# Reading a nanobody interface on a Leeuwenhoekiella signalling protein

The nanobody covers a patch of helices and adjoining loops, where leucines lie among polar and charged side chains. This surface belongs to our target, a Leeuwenhoekiella protein annotated as "response regulator receiver: ATP-binding region, ATPase-like: histidine kinase A, N-terminal", of which the sequence may be one domain. All structures and binding effects here are computed predictions, not laboratory measurements.

Target: MIATKEAHILTVDDNPVNLFLINTIVKKILPDAQIYQAKSGTEALEIYNTNTLHLIFMDIKLPDLNGYEVIQLIRKAEQEERTPIIVVSANNSSDPQQAHLIDGYLEKPIKYDALESILAEKL

Starting nanobody: QVQLVESGGGLVQAGGSLRLSCAASGSDIELRNMGWYRQAPGKQRELVAAIYGGIYIHYADSVKGRFTLSRDNAKNTVYLQMNSLKPEDTAVYYCNVKYRGPYWGQGTQVTVSS

Predicted structure:
Amino acid sequence: MIATKEAHILTVDDNPVNLFLINTIVKKILPDAQIYQAKSGTEALEIYNTNTLHLIFMDIKLPDLNGYEVIQLIRKAEQEERTPIIVVSANNSSDPQQAHLIDGYLEKPIKYDALESILAEKL
Amino acid sequence: QVQLVESGGGLVQAGGSLRLSCAASGSDIELRNMGWYRQAPGKQRELVAAIYGGIYIHYADSVKGRFTLSRDNAKNTVYLQMNSLKPEDTAVYYCNVKYRGPYWGQGTQVTVSS
């Protein structure tokens, strides 16, 4: 729980509408959150590497890397730490072989109550 | 405590080469995410090259084909070989590693004269 600290949240999606929507809802729920936005897998990795993040929303379809490849690279580098990663998808497109790497799912279209639940549970 | 020390910067003519080194202590770098960033006067720090998860190397478009990132795990050191240097490459170059939070070196100046 980080109720007394500013939450640092990364949202990764190549569609600016989705980034705007998630950012807007998160700011409503957590006005003091620092929100980072990435439009590609490599941009997401750069933000992850230059900041301490508390939660990541990861779209799987990205222009340069598959989102699961990004998650794999993050997990490989973390060793003793585990940043919560939520996969954002239009369908519940889970890959059973990748399930151990992720901490939840957020289904599109993104809804306030679902996002609020995730923030309460993971932060 | 993680510490990074960059070296190898200097003054070079356009078209020349330099090799930057980033020696790490306090953490084994083999699997860590590490990168080279640069900052020119009045500009934001920007990514030059990075290695993620110990295996995936990414280069900024502006340096692809000219710069090569490599590492020597035995020396706990990351290198940036910079070839075909241009005046636009003039900047302070910083090494970073992600170990829980990010750690940065002090920077090394690269100046490319025309």
């Amino acid at each position: 729980m980080i109720a007394t600290k500013e939450a640092h949240i990364l949202t990764v999606d190549d569609n600016p509408v989705n980034l705007f929507l998630i950012n807007t809802i998160v700011k409503k729920i957590l006005p003091d959150a620092q929100i980072y936005q990435a439009k590609s897998g490599t941009e997401a990795l750069e933000i992850y590497n230059t900041n301490t993040l508390h939660l990541i929303f990861m779209d799987i379809k990205l222009p340069d890397l598959n989102g699961y490849e990004v998650i794999q690279l993050i997990r490989k580098a973390e060793q003793e730490e585990r940043t919560p990663i939520i996969v954002v998808s239009a369908n519940n497109s889970s890959d059973p072989q990748q399930a151990h790497l992720i901490d939840g799912y957020l289904e599109k279209p993104i809804k306030y109550d679902a996002l609020e639940s995730i923030l309460a549970e993971k932060l | 405590q993680v510490q990074l020390v960059e070296s190898g910067g200097g003054l070079v003519q356009a078209g020349g080469s330099l090799r930057l080194s980033c020696a790490a202590s306090g953490s084994d770098i083999e699997l860590r995410n590490m990168g080279w960033y640069r900052q020119a006067p009045g500009k934001q720090r920007e990514l030059v090259a990075a290695i993620y998860g110990g295996i995936y190397i990414h280069y900024a478009d502006s340096v692809k084909g000219r710069f090569t990132l490599s590492r020597d795990n035995a020396k706990n050191t990351v290198y940036l070989q910079m070839n075909s240097l241009k005046p636009e490459d003039t900047a302070v170059y910083y090494c970073n590693v992600k170990y829980r939070g990010p750690y940065w070196g002090q920077g090394t100046q690269v100046t490319v004269s025309s």

Numbering runs sequentially along each chain, without an antibody scheme. Each trial mutates the working design, the best nanobody so far, and is judged against it.

## Trial 1: Y52K

The nanobody's Y52, in CDR2, rests against the target's L45, N49 and L73. Does Y52K hurt binding? Yes, the predicted loss is large, and no reliable pose emerges. A slender, charged lysine probably cannot cover two leucines as an aromatic ring does.

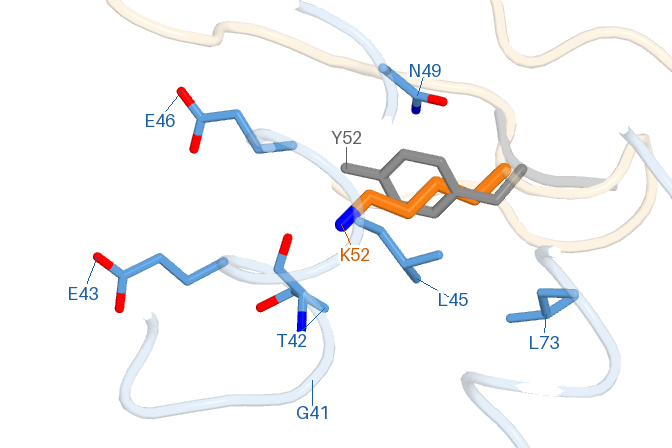
Y52K laid onto the earlier pose near target L45, N49 and L73, with the old side chain gray, the new orange and target residues blue. These views use one predicted model apiece and draw its polar contacts as dashes; the text goes by what most predictions agree on, which may be fewer bonds.

## Trial 2: H58K

H58, also in CDR2, leans on the target's T42. Should H58K go into an affinity-maturation round? No, it is predicted to undermine binding severely. The nanobody cannot be placed with confidence, perhaps because a compact ring suits T42 better than a flexible chain.

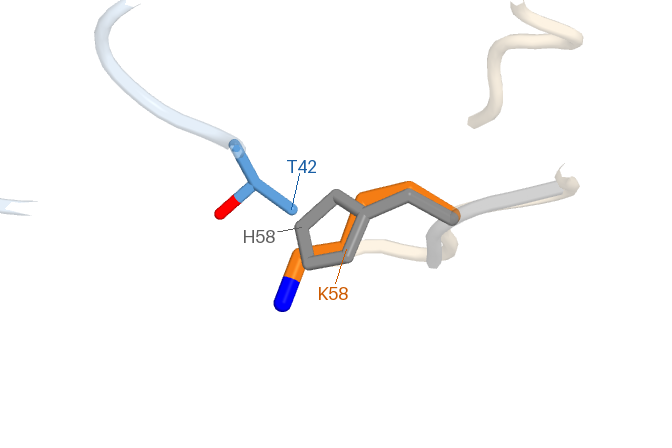
H58K beside target T42.

## Trial 3: Y99E

In CDR3, Y99 just brushes the target's E80. Does Y99E favour binding or disfavour it? The prediction favours it, and Y99E enters the working design. The glutamate only grazes the target's E81, a like charge, so the contacts do not explain the gain.

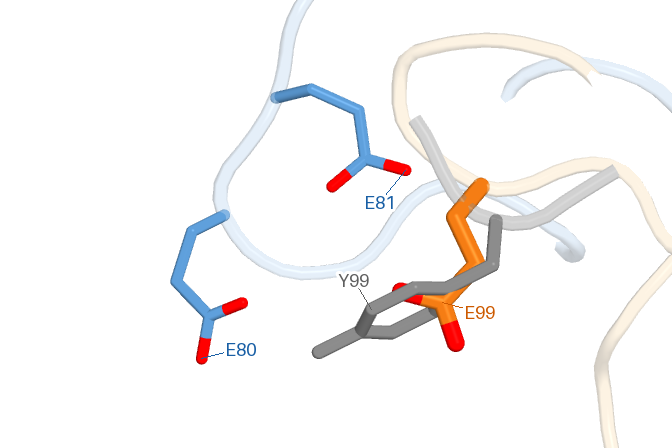
Y99E near target E80 and E81.

## Trial 4: Y56L

Y56 in CDR2 covers the target's L65 and L73. Is Y56L harmful? No, predicted binding is essentially unchanged, and the working design keeps its tyrosine. Leucine holds L73 but lets go of L65, while the nanobody's Y52 loses target N49. A smaller hydrophobic group may suffice here.

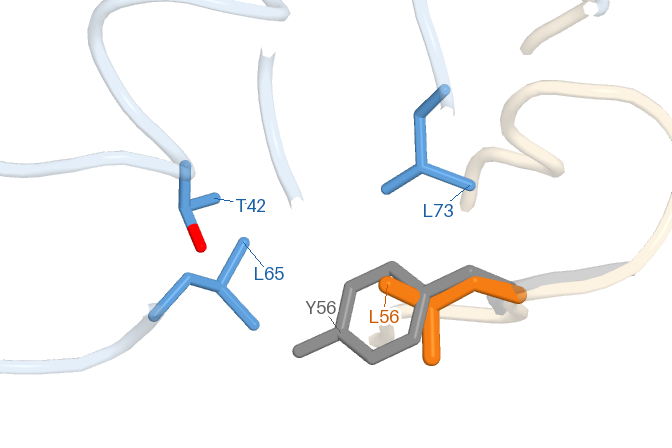
Y56L with target T42, L65 and L73.

## Trial 5: K98N

K98 in CDR3 lies along the target's Y48 and N49 and hydrogen-bonds to the backbone of Y48 and N51. Does K98N belong in affinity maturation? No, modelled binding falls sharply. No dependable pose is found; asparagine is probably too short to reproduce both the packing and the bonds.

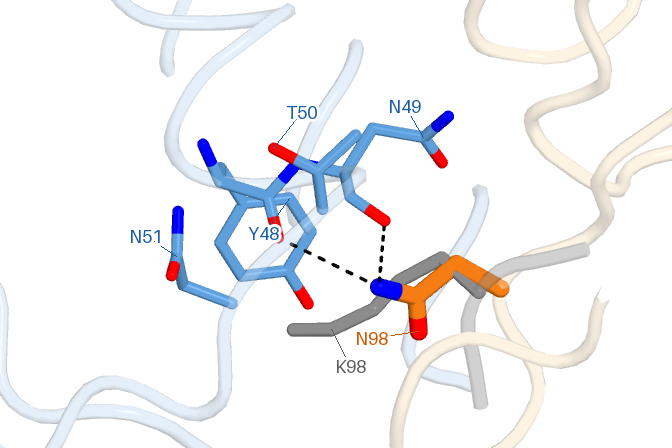
K98N beside target Y48, N49, T50 and N51.

## Trial 6: G53D

G53 in CDR2 barely reaches the target's L73, K76 and A77. Which way does G53D move binding? The prediction disfavours it, so glycine stays. Aspartate forms a salt bridge with K76, and the nanobody's R100 gains one with target E81. But its R32 loses a bond to target A77, and its Y52 and I55 lose some packing. The added side chain may push neighbours out of place.

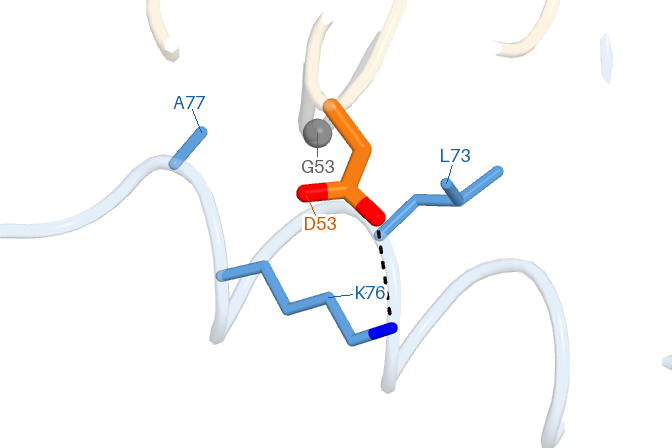
G53D facing target L73, K76 and A77.

## Trial 7: E99S

The nanobody's E99 touches target E81 only lightly. Does E99S hurt binding? Yes, in the model it does, and glutamate stays. Serine makes no lasting contact, and the bond from nanobody R32 to target A77 disappears. Since glutamate outperforms both tyrosine and serine, it may help indirectly, perhaps by positioning R32.

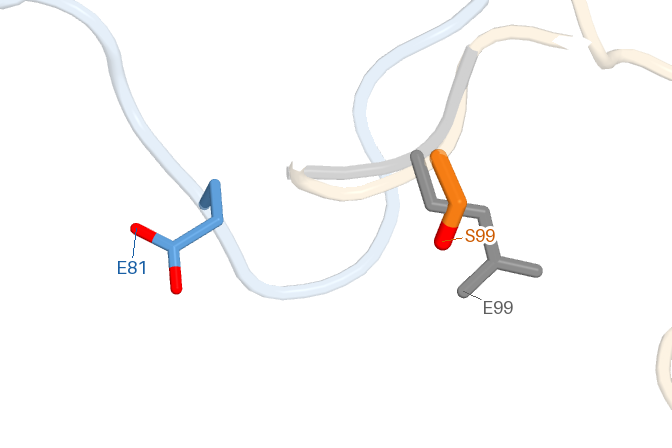
E99S near target E81.

## Trial 8: R32S

R32 in CDR1 hydrogen-bonds to the target's A77 backbone, lies against Q79 and forms a salt bridge with E81. Should R32S go forward for maturation? No, it is expected to weaken binding greatly. Serine merely skims Q79, presumably lacking the reach and charge for the rest.

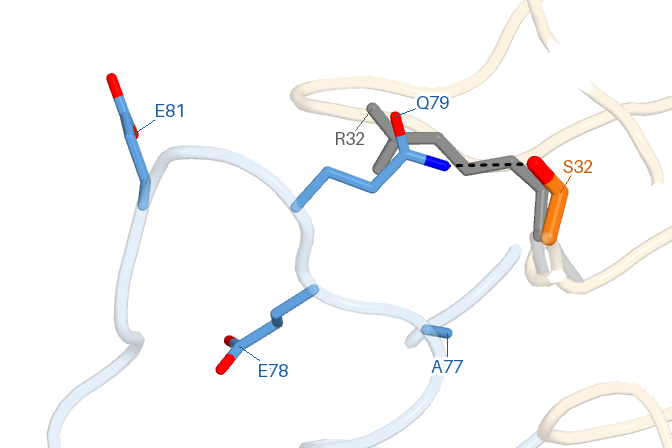
R32S with target A77, Q79 and E81.

## Trial 9: R32G/H58K

The nanobody's R32 engages target A77, Q79 and E81, while its H58 rests on T42. Does R32G/H58K favour binding or disfavour it? The prediction strongly disfavours it. Glycine holds no steady contact, and lysine scarcely meets T42. Nanobody Y56 picks up T42, but N96 loses its bond to the target's N49 backbone. Either mutation could contribute, as both positions have proved sensitive alone.

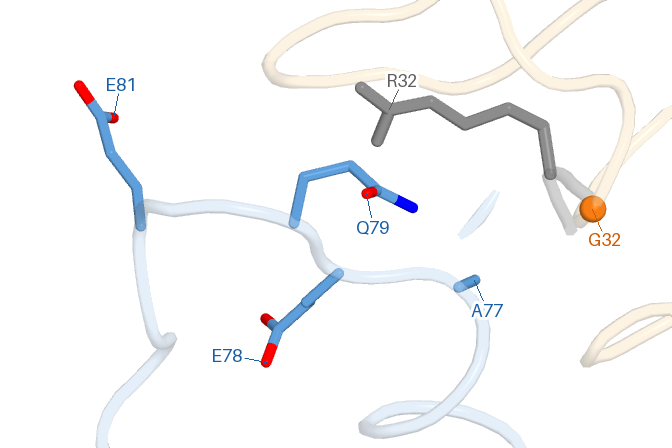
R32G with target A77, Q79 and E81.

## Trial 10: P102S

P102 in CDR3 sits against the target's T50 and N51. Does P102S damage binding? Yes, the computed loss is large. Serine keeps T50 and bonds to the N49 backbone, but the nanobody's N96 loses its own bond there, and its Y37 and I55 lose packing. A new bridge from nanobody R100 to target E81 does not compensate. Proline's rigidity may hold the loop in shape.

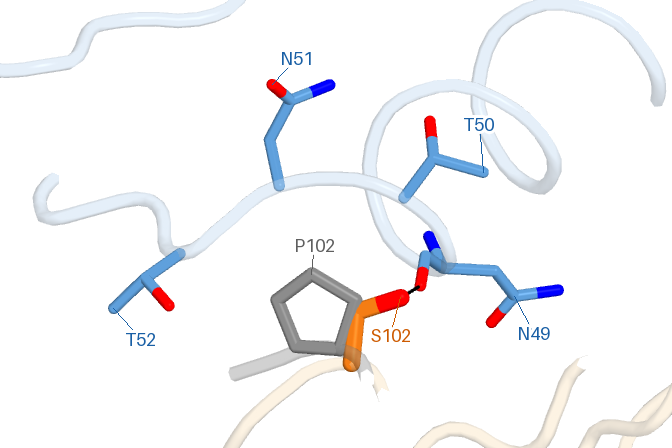
P102S beside target N49, T50 and N51.

## Trial 11: L31M/G53N

L31 in CDR1 grazes the target's K76, A77 and Q79, and G53 grazes L73, K76 and A77. Is L31M/G53N worth taking into maturation? No, predicted binding is far weaker. Methionine makes no stable contact. Asparagine bonds to the L73 backbone and meets K76, but the nanobody's I55 loses both residues. Crowding at 53 is plausible, though the two effects cannot be separated.

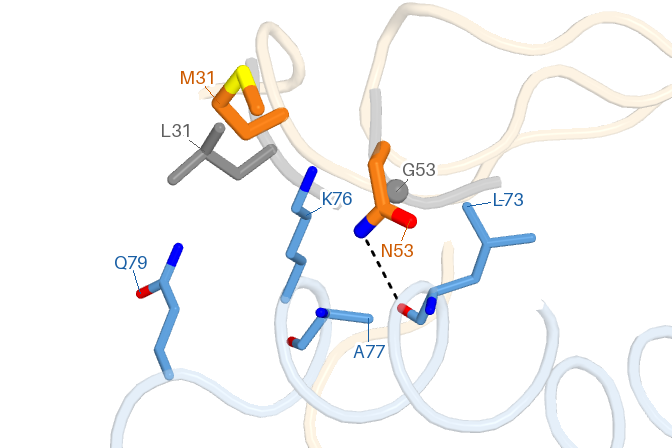
G53N and L31M near target L73, K76, A77 and Q79.

## Trial 12: L31T

The nanobody's L31 sits loosely by target K76, A77 and Q79. Is L31T favourable or unfavourable? It is predicted to be favourable, and joins the working design. Threonine touches the same residues lightly; nanobody R32 gains a hydrogen bond to target Q79, while K98 loses its bond to N51. A smaller, polar neighbour may let R32 settle better.

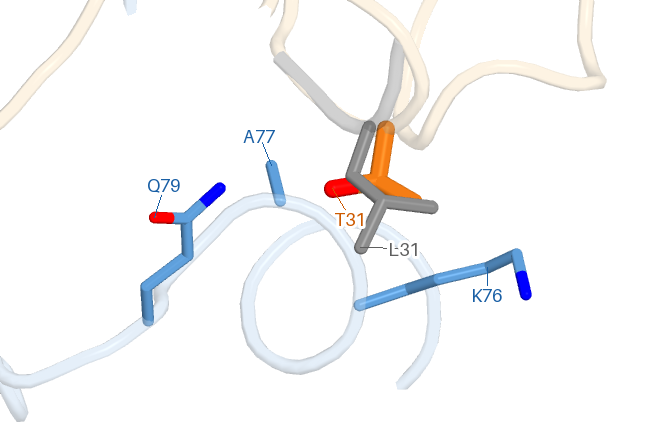
L31T near target K76, A77 and Q79.

## Trial 13: T31I/Y52R

The nanobody's T31 skims target K76, A77 and Q79, and its Y52 covers L45, N49 and L73. Does T31I/Y52R hurt binding? Yes, severely in the prediction, which yields no trustworthy pose. Placing a charge against the leucines echoes Y52K, but isoleucine may share the blame.

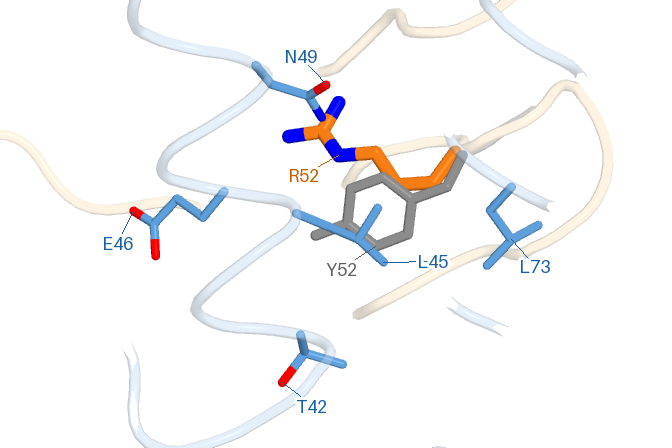
Y52R laid onto the earlier pose near target L45, N49 and L73.

## Trial 14: E30G/G101R

E30 in CDR1 has no steady target contact, and G101 in CDR3 just reaches the target's T52. Should E30G/G101R go into affinity maturation? Yes, the pair is predicted to boost binding, and both enter the working design. Neither position gains contacts. Nanobody R100 now lies against target E81, while R32 loses its hydrogen bond to Q79. A more positive nanobody may suit this acidic loop, but neither mutation can be credited alone.

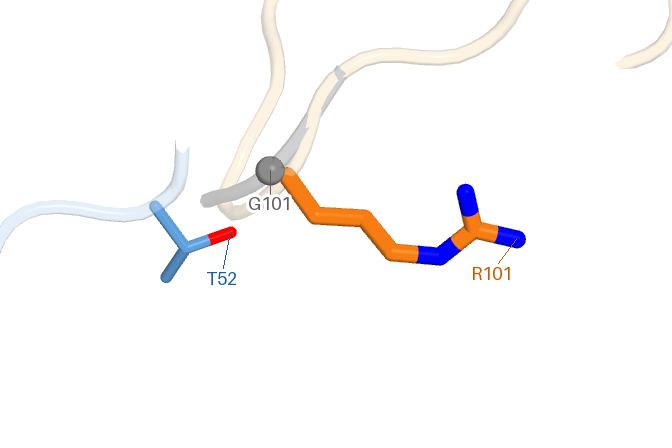
G101R near target T52.

## Trial 15: Y52R/G53E

The nanobody's Y52 now contacts target L45, E46 and L73 and hydrogen-bonds to E46, while G53 lies close to L73, K76 and A77. Does Y52R/G53E favour binding or disfavour it? The model disfavours it heavily and finds no convincing pose. Although E46 and K76 offer opposite charges, losing the ring, crowding position 53, or both probably costs more.

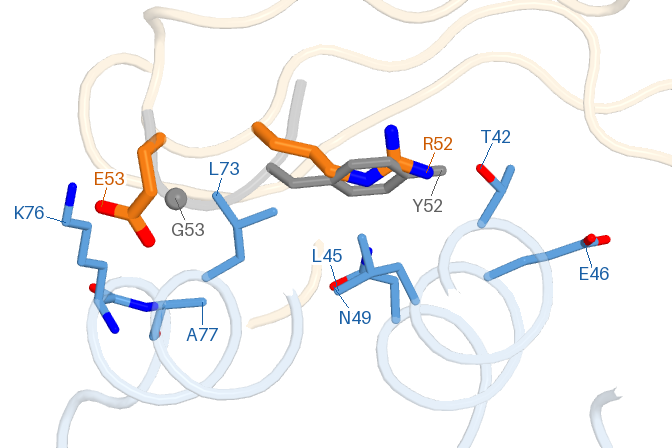
Y52R and G53E with target L45, E46, L73 and K76.

## Trial 16: R32S

R32 still engages the target's A77, Q79 and E81, now with nanobody R100 also against E81. Does R32S hurt in this setting? Yes, predicted binding drops steeply. Serine keeps no steady contact, and the nanobody's T31 and Y37 lose bonds to target K76 and E46, though K98 gains backbone bonds. The CDR3 arginines apparently cannot stand in for R32.

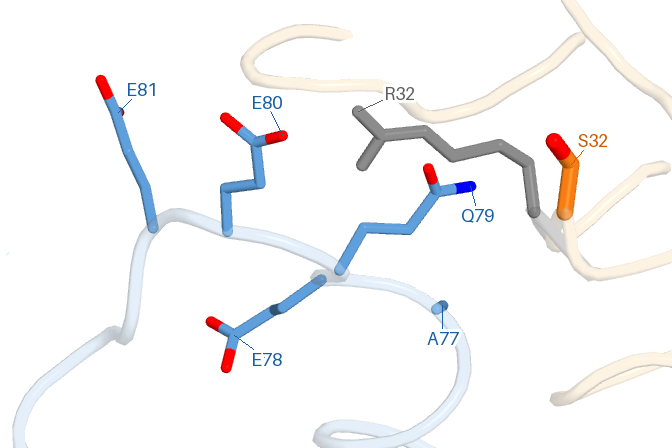
R32S with target A77, Q79, E80 and E81.

## Trial 17: R32I/R100M

Both arginines meet the target's E81, and R32 also holds A77 and Q79. Should R32I/R100M enter a maturation round? No, it is expected to undermine binding badly. Isoleucine only brushes A77 and Q79, and methionine grazes target T52. Neither can pair with an acid, a likely cause, though the share due to R100M is unknown.

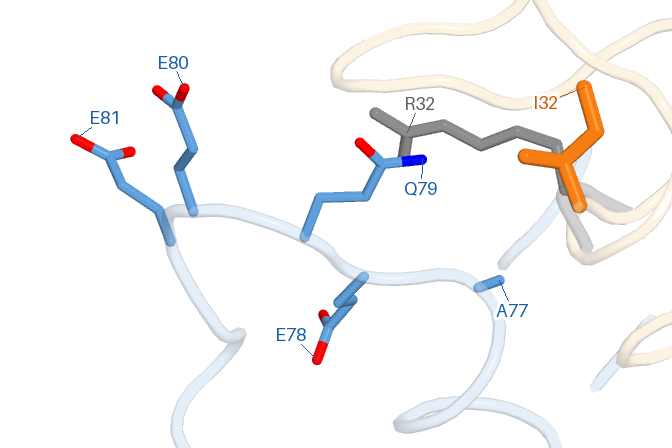
R32I with target A77, Q79 and E81.

## Trial 18: R32A

R32 spans the target's A77, Q79 and E81. Does R32A favour binding or disfavour it? The prediction is strongly unfavourable. Alanine has no lasting contact, and nanobody Y37 loses target E46. Even a new salt bridge from R100 to E81 brings no rescue, suggesting that the charge must be in the right place.

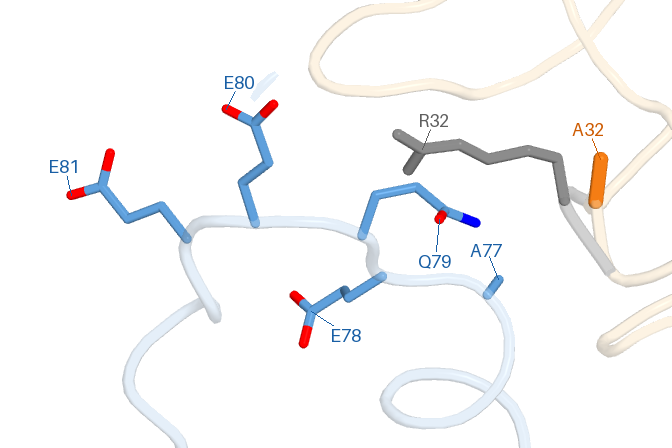
R32A with target A77, Q79, E80 and E81.

## What does this target want?

The best design, from trial 14, carries E30G/L31T/Y99E/G101R. It is predicted to bind far better than the start, with a confidently modelled interface.

Final nanobody: QVQLVESGGGLVQAGGSLRLSCAASGSDIGTRNMGWYRQAPGKQRELVAAIYGGIYIHYADSVKGRFTLSRDNAKNTVYLQMNSLKPEDTAVYYCNVKERRPYWGQGTQVTVSS

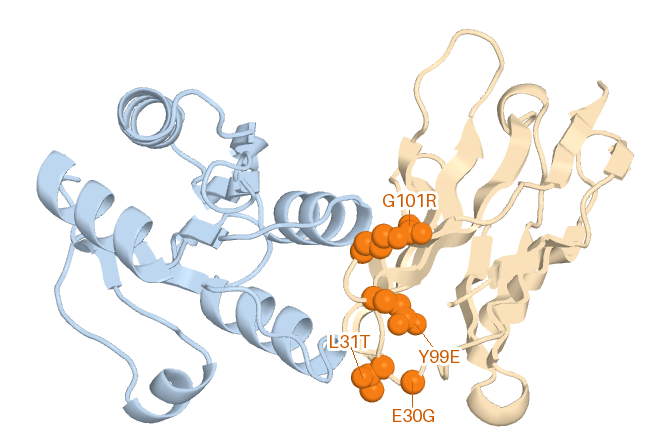
The final complex, with the target pale blue, the nanobody pale orange and side chains that differ from the start as orange spheres.

The predictions favour a long, positive arginine at nanobody position 32 for the target's A77, Q79 and E81, and an aromatic tyrosine at 52 over L45 and L73. They favour histidine at 58 against T42, lysine at 98 along Y48 and N49, and rigid proline at 102 by T50 and N51. At 56, tyrosine and leucine serve about equally. The nanobody's N33, Y37, L47, I55, N96 and W104 also make contacts but are untested.

The predicted gains come at the rim, from threonine at 31, glutamate at 99, and glycine at 30 paired with arginine at 101. The modelling argues against shortening R32 or K98, replacing the rings at 52 and 58 with positive chains, and probably adding bulk at 53. On this surface, a new salt bridge or hydrogen bond is a poor trade when established contacts give way.